Researcher: The target is a RidA family protein from the Terrabacteria group.

Target sequence: MRTVSTTKAPAAIGPYAQAVMINSMVFTSGQIPLQPNGELVQGEIREQAHQVFKNLIAVLESAGGSLHDVVKTTVFLKDMNQFGELNEVYAEYFGDHTPARSCVEVARLPKDVLVEIEAIASISVETD

Starting minibinder sequence: GKRLELSFEYVRDRNGKPPVVDDAVRAQREARRPELEAELKPGEQTAFKVRDENGKEVTVRAVLDEYDD

Structure prediction before any mutation:
């Protein structure tokens, strides 16, 4: 089992990794709207979702992949009434790629953010 | 004792085809070795992009492993 660490996504401050890898599978920690410098994105659901996707991309790139390699997402929302707005940003990032998805409303997210997303990806490699 | 070994993997395309790993890829990979050895901790990995002799992009994964000897 390997760990992913990049300075282009918020640092893992605690007993977790930004992602872990087993064989071809990548499991990211849930990303919240922190910037790499640790500051929260001020704004509504769209601005927060945008930063979450930037963080996911950075983590996946450190594993050698991209959002195109994602097979499953889990979306945690503070308010399901914002699903439509979240979904518009989500569609902008994924384009015609359609990973499996769960979306649930939760009582509270870390730092009282509006959205958190985790991803599972599959990235195949070759050795020399 | 324990020793650290830096190894490299190459990301396959969407169809599962391996990239071409030629002398240009290997030279660029090796140019990154000192930086990677200084930055990675055991069990960590990162990825970076290089270009083969035809200018085609190759994504390289660098992995730092620990071995008992």
């Amino acid at each position: 089992m390997r760990t992913v660490s990049t300075t282009k996504a918020p640092a893992a401050i605690g007993p977790y990794a930004q992602a872990v890898m087993i064989n071809s599978m990548v499991f990211t920690s849930g990303q919240i709207p922190l910037q790499p410098n640790g500051e929260l994105v001020q704004g509504e659901i769209r601005e927060q979702a945008h930063q979450v996707f930037k963080n996911l991309i950075a983590v996946l790139e450190s594993a050698g992949g991209s959002l195109h390699d994602v097979v499953k997402t889990t979306v945690f929302l503070k308010d399901m009434n914002q699903f439509g707005e979240l979904n518009e940003v989500y569609a902008e990032y994924f384009g015609d790629h359609t990973p499996a998805r769960s979306c649930v409303e939760v009582a509270r997210l870390p730092k009282d953010v509006l959205v958190e997303i985790e991803a599972i990806a599959s990235i195949s490699v070759e050795t020399d | 004792g324990k020793r650290l070994e830096l190894s490299f993997e190459y990301v396959r395309d969407r169809n599962g085809k391996p990239p071409v790993v030629d002398d240009a890829v290997r030279a660029q990979r090796e140019a990154r070795r000192p930086e990677l050895e200084a930055e990675l901790k055991p069990g960590e990995q990162t990825a970076f992009k290089v270009r083969d002799e035809n200018g085609k992009e190759v994504t390289v994964r660098a992995v730092l492993d620990e071995y008992d000897d």

Modeller: All the structures and binding effects discussed here are computed predictions, not measurements.

Researcher: The first step changes the binder's valine 11 to isoleucine and glutamine 45 to valine. What happens?

Modeller: The pair is predicted to strengthen binding greatly, and this design becomes the incumbent. Both positions lie on binder strands. Ile11 rests against target Gly64 and Ile123, as valine did. Val45 gives up glutamine's hydrogen bond to the target's Ser62 backbone, keeps its backbone bond with Thr3 and contact with Met21, and adds packing against Arg2. Binder Asp65 also gains a salt bridge to that arginine. Valine may suit both the strand and the nonpolar methionine, but neither swap can take sole credit.

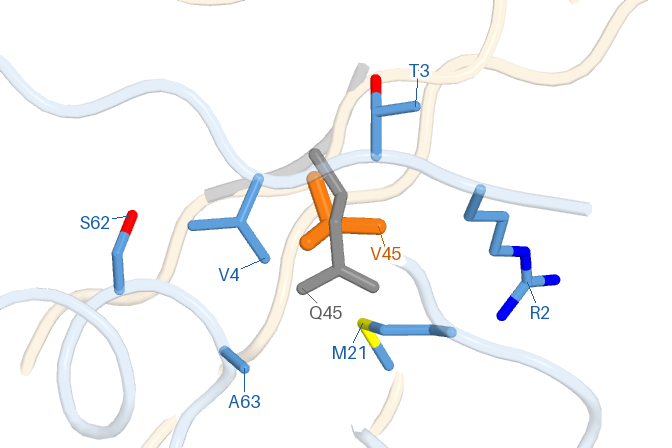
Glutamine 45 to valine, with the old side chain gray, the new one orange, and target residues including Arg2, Thr3 and Met21 blue. Throughout, dashed lines are the polar contacts of just the one model drawn; the text follows the consensus of the predictions, so the two can differ.

Researcher: On that incumbent, what about threonine 46 to asparagine and glutamate 53 to alanine?

Modeller: Predicted binding is about the same, so neither is kept. On the binder's second strand, Thr46 only grazes target Ser62, whereas Asn46 hydrogen-bonds to it. Loop position 53 has no lasting target contact either way.

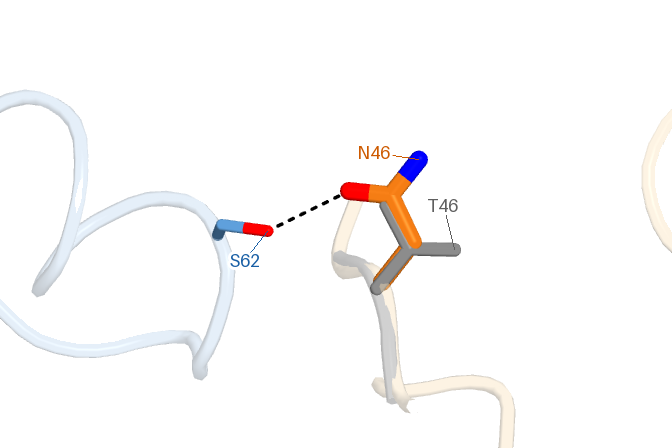
Threonine 46 to asparagine, beside target Ser62.

Researcher: And tyrosine 10 to isoleucine with alanine 47 to tyrosine?

Modeller: The predicted effect is strongly negative. In the incumbent, Tyr10 pairs backbones with target Glu126 and lies against Thr127 and Asp128, while Ala47 pairs with target Ser62. The variant cannot be placed reliably, so its contacts are unknown. Losing one ring or crowding in the other could be responsible.

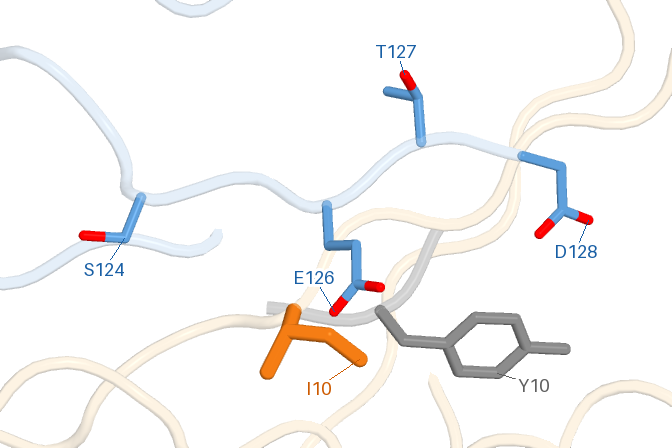
Tyrosine 10 to isoleucine, with target Glu126, Thr127 and Asp128.

Researcher: How do glutamate 9 to tryptophan and arginine 61 to glycine fare?

Modeller: They are predicted to weaken binding. Trp9 still touches target Val125 but cannot make glutamate's salt bridge with Arg2. On the binder's third strand, Gly61 loses arginine's packing against target Met21 and its hydrogen bond to the Ala63 backbone. Removing a positive charge near target Arg2 apparently does not compensate.

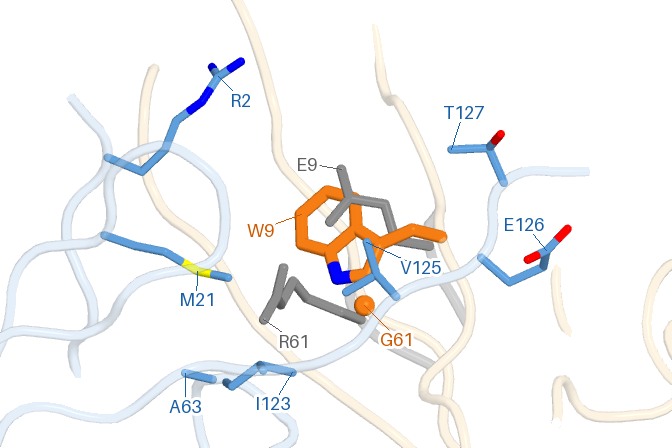
Glutamate 9 to tryptophan and arginine 61 to glycine, with target Arg2, Met21, Ala63 and Val125.

Researcher: What about threonine 46 to serine and arginine 61 to glutamine?

Modeller: The predicted effect is negative. Ser46, like threonine, merely brushes target Ser62. Gln61 preserves the hydrogen bond to target Ala63 but not the Met21 packing, and binder Glu9 loses its salt bridge to target Arg2. Arginine may help organize this patch despite the nearby like charge.

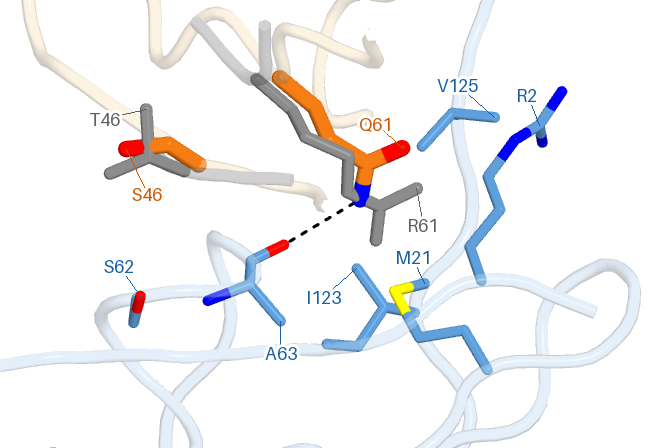
Arginine 61 to glutamine and threonine 46 to serine, with target Arg2, Met21, Ser62 and Ala63.

Researcher: The next step is glutamate 44 to arginine with arginine 61 to lysine.

Modeller: That is predicted to weaken binding sharply. Binder Glu44 skims target Thr3 and Ser5, and Arg44 settles against Ser5. Lys61 stays positive but hardly reaches target Met21, Ala63 or Val125, and the binder's Glu9 salt bridge disappears again. Charge alone seems not to replace arginine's reach and hydrogen bonding, though the charge reversal at 44 may also matter.

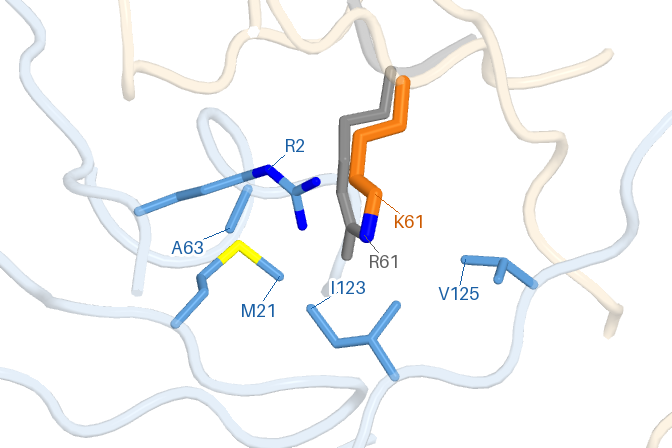
Arginine 61 to lysine, with target Arg2, Met21, Ala63 and Val125.

Researcher: What follows from proline 18 to lysine and valine 45 to histidine?

Modeller: A large negative effect is predicted. In a binder loop, Lys18 touches target Glu126 as proline did. His45 still meets target Met21 and bonds to the Thr3 backbone, but the backbone-to-backbone pairing and Arg2 packing go. Binder Arg12 also loses hold of target Val125. Histidine may fit poorly, or the loop may miss proline's rigidity.

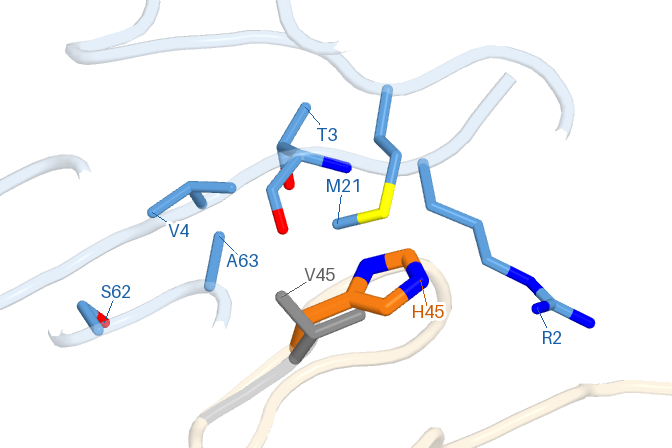
Valine 45 to histidine, with target Arg2, Thr3 and Met21.

Researcher: And glutamate 44 to leucine with alanine 47 to glycine?

Modeller: Binding is predicted to weaken greatly. Leu44 sits more fully against target Thr3 and Ser5, and Gly47 retains the backbone bond with target Ser62, so the contacts do not explain it. Glycine's flexibility might destabilize the binder strand.

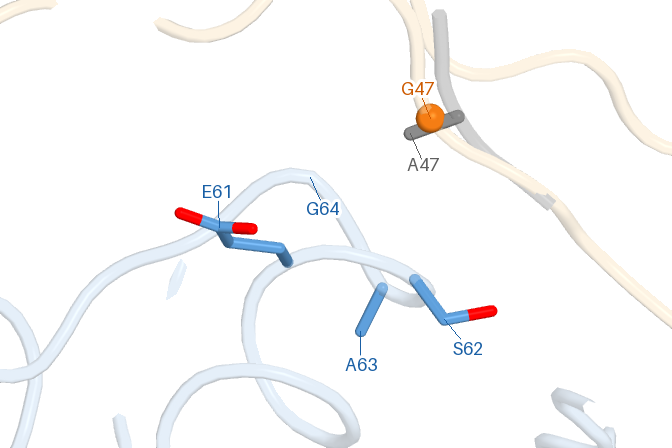
Alanine 47 to glycine, with target Glu61 through Gly64.

Researcher: How about glutamate 9 to aspartate and arginine 12 to lysine?

Modeller: The predicted effect is negative, although both charges are conserved. The shorter Asp9 trades the salt bridge with target Arg2 for a hydrogen bond to Thr127. In the binder loop, Lys12 keeps the backbone pairing with target Ser124 and the salt bridge with Glu126, but lacks arginine's bond to the Val125 backbone. Binder Arg61 also loses its bond to target Ala63. Side-chain length and shape appear to matter.

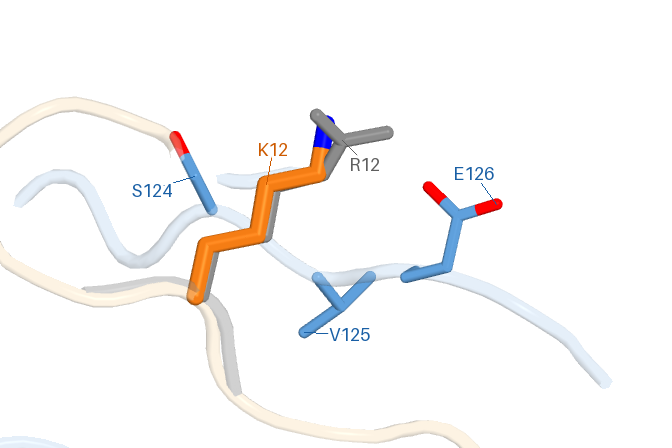
Arginine 12 to lysine, with target Ser124, Val125 and Glu126.

Researcher: What do glutamate 9 to tyrosine and tyrosine 10 to valine do?

Modeller: They are predicted to weaken binding severely, and no trustworthy bound arrangement emerges. The binder's first strand loses both the acid that pairs with target Arg2 and the ring lying against Thr127 and Asp128. Either loss could contribute.

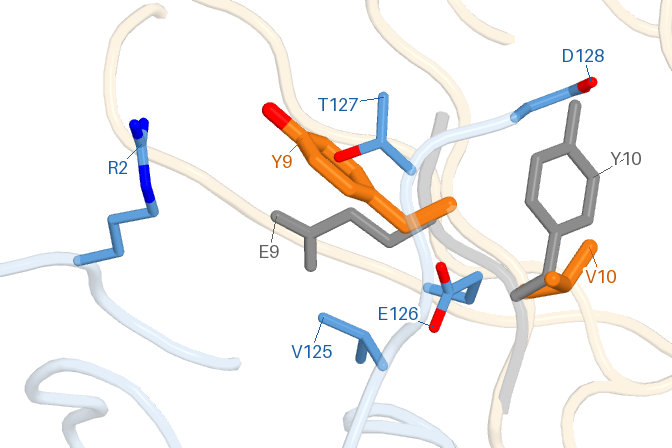
Tyrosine 10 to valine and glutamate 9 to tyrosine, with target Arg2 and Val125 through Asp128.

Researcher: Next is arginine 29 to valine with alanine 47 to isoleucine.

Modeller: The prediction is strongly negative. On the binder's helix, Val29 forfeits arginine's salt bridge to target Asp128, and binder Tyr10 loses contact with that aspartate too. Ile47 presses against target Ser62, Ala63 and Gly64 but lacks alanine's backbone bond. Its bulk may hold the backbones apart.

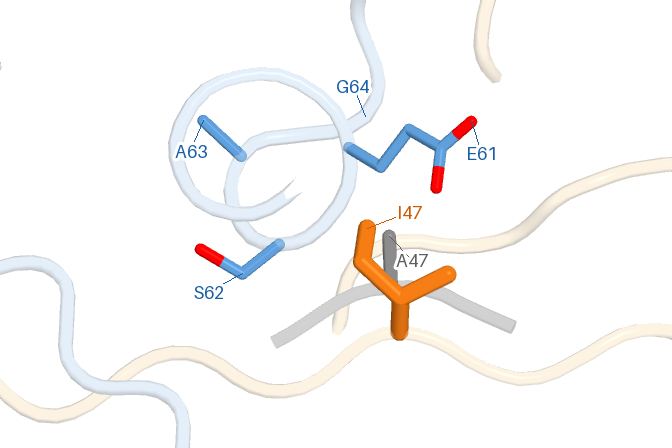
Alanine 47 to isoleucine, with target Ser62, Ala63 and Gly64.

Researcher: And arginine 12 to tyrosine with valine 45 to asparagine?

Modeller: Predicted binding is much weaker, with the binder's placement too uncertain to describe. Tyrosine cannot reproduce Arg12's salt bridge to target Glu126, and asparagine puts a polar group where valine met target Met21. Both are plausible causes.

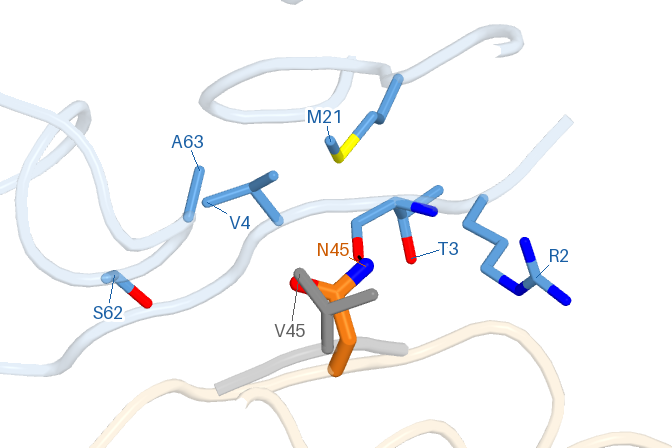
Valine 45 to asparagine, with target Arg2, Thr3 and Met21.

Researcher: What about isoleucine 11 to asparagine and glycine 43 to histidine?

Modeller: This step is predicted to weaken binding greatly. Asn11 hydrogen-bonds to the target's Gly64 backbone instead of nestling against Gly64 and Ile123, and neighbouring binder Arg12 loses its contacts with target Val125. His43 keeps glycine's backbone bond with target Thr3. That suggests a need for nonpolar packing at 11, without isolating it.

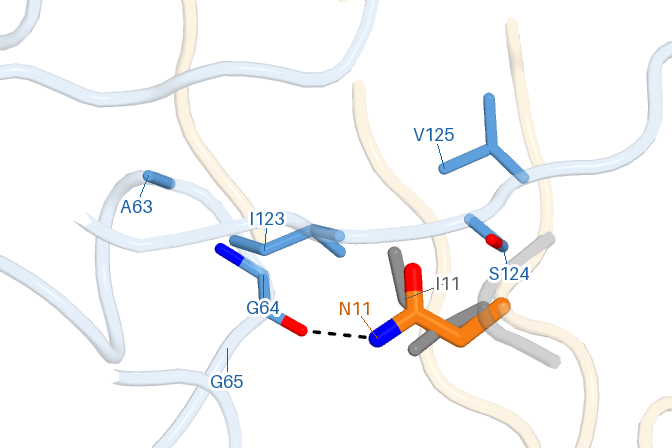
Isoleucine 11 to asparagine, with target Gly64, Ile123 and Val125.

Researcher: How does glutamate 9 to aspartate fare alongside isoleucine 11 to valine?

Modeller: The predicted effect is negative. Val11 touches the same target residues as isoleucine. Asp9 again exchanges target Arg2 for Thr127, and binder Arg61 again loses its bond to target Ala63. The recurrence suggests that aspartate is too short here.

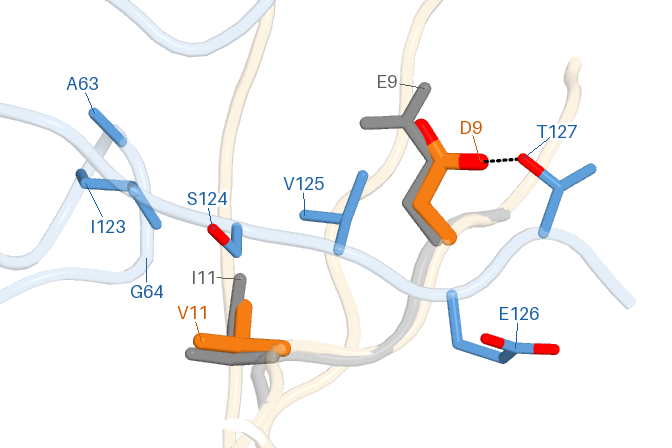
Isoleucine 11 to valine and glutamate 9 to aspartate, with target Gly64, Ile123, Val125 and Thr127.

Researcher: And arginine 14 to tyrosine with glycine 43 to asparagine?

Modeller: The predicted effect is roughly neutral, so the incumbent from the first step stays. Either side chain at binder loop position 14 only brushes target His68. Asn43 maintains the bond with target Thr3, which uses only backbone atoms.

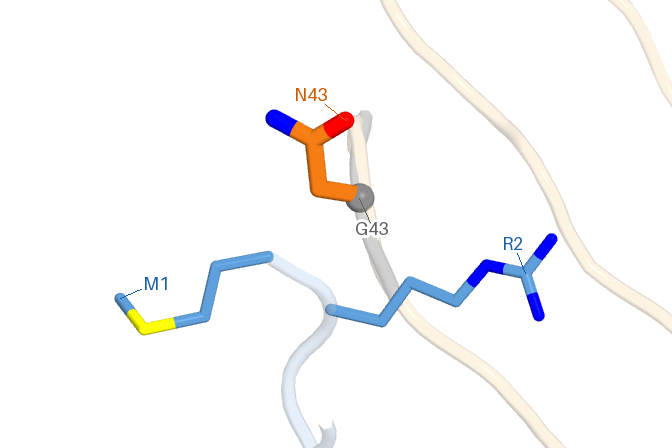
Glycine 43 to asparagine, with target Met1 and Arg2.

Researcher: What about leucine 36 to alanine with threonine 46 to asparagine?

Modeller: They are predicted to strengthen binding, and both enter the incumbent. Asn46 turns a glancing contact with target Ser62 into a hydrogen bond, while helix position 36 has no stable target contact before or after. That same bond brought no net gain alongside glutamate 53 to alanine, so the partner swaps seem to matter in a way the contacts do not reveal.

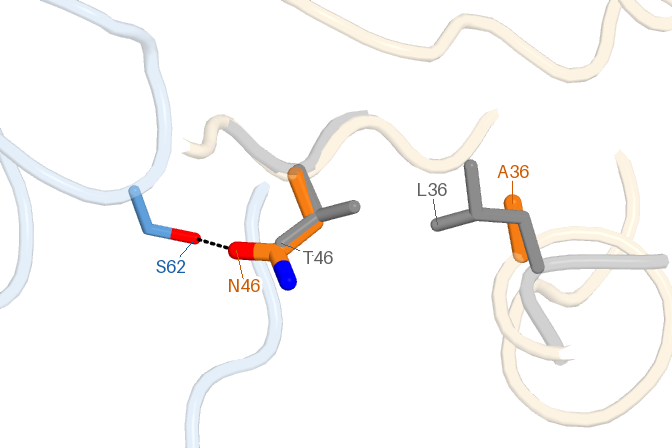
Threonine 46 to asparagine and leucine 36 to alanine, with target Ser62.

Researcher: From there, what do glutamate 44 to asparagine and valine 45 to glycine do?

Modeller: Their predicted effect is strongly negative, and neither is kept. Asn44 gains a hydrogen bond to target Thr3. Gly45 preserves backbone pairing with that threonine but has no side chain to lay against target Arg2 and Met21. Lost packing and a looser strand probably outweigh the added bonding.

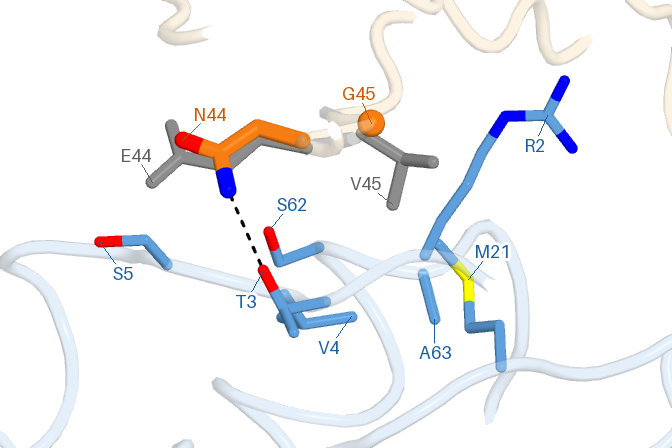
Valine 45 to glycine and glutamate 44 to asparagine, with target Arg2, Thr3, Ser5 and Met21.

Researcher: Which design is best overall?

Modeller: The one carrying valine 11 to isoleucine, leucine 36 to alanine, glutamine 45 to valine and threonine 46 to asparagine. It is predicted to bind far more strongly than the start, with a confidently modelled interface.

Final sequence: GKRLELSFEYIRDRNGKPPVVDDAVRAQREARRPEAEAELKPGEVNAFKVRDENGKEVTVRAVLDEYDD

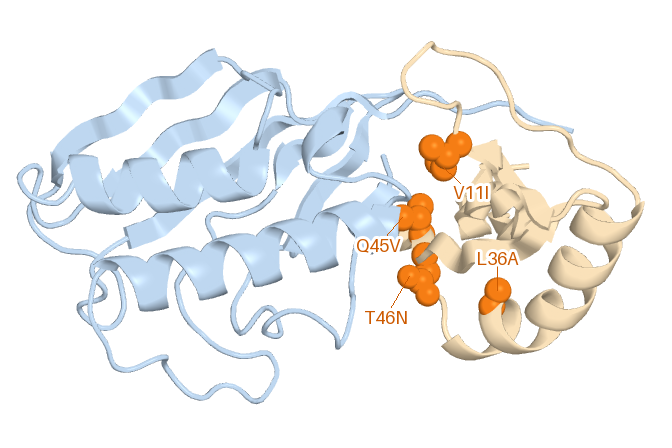
The whole final complex, with the target pale blue, the binder pale orange and side chains that differ from the start as orange spheres.

Researcher: What does this target want from a binder?

Modeller: The predictions favor backbone pairing supported by well-fitted side chains. Binder positions 10 and 12 pair with target Glu126 and Ser124, positions 43 and 45 with target Thr3, and position 47 with target Ser62. Around those bonds, they favor branched nonpolar residues at 11 and 45, facing target Ile123 and Met21 respectively, plus a tyrosine ring at 10 and a small alanine at 47. Asparagine at 46 is favored in combination with alanine at 36.

For charged positions, they favor reach: binder Glu9 and Asp65 meet target Arg2, binder Arg12 meets target Glu126, and binder Arg26 and Arg29 meet target Asp128. Binder Arg61 spans target Met21 and Ala63, and every design replacing it fares worse.

Since the swaps come in pairs, individual preferences remain inferences. The predictions argue against shortening the binder's side chains at 9, 12 or 61, polar residues at 11 or 45, glycine at 45 or 47, bulk at 47, and losing the ring at 10.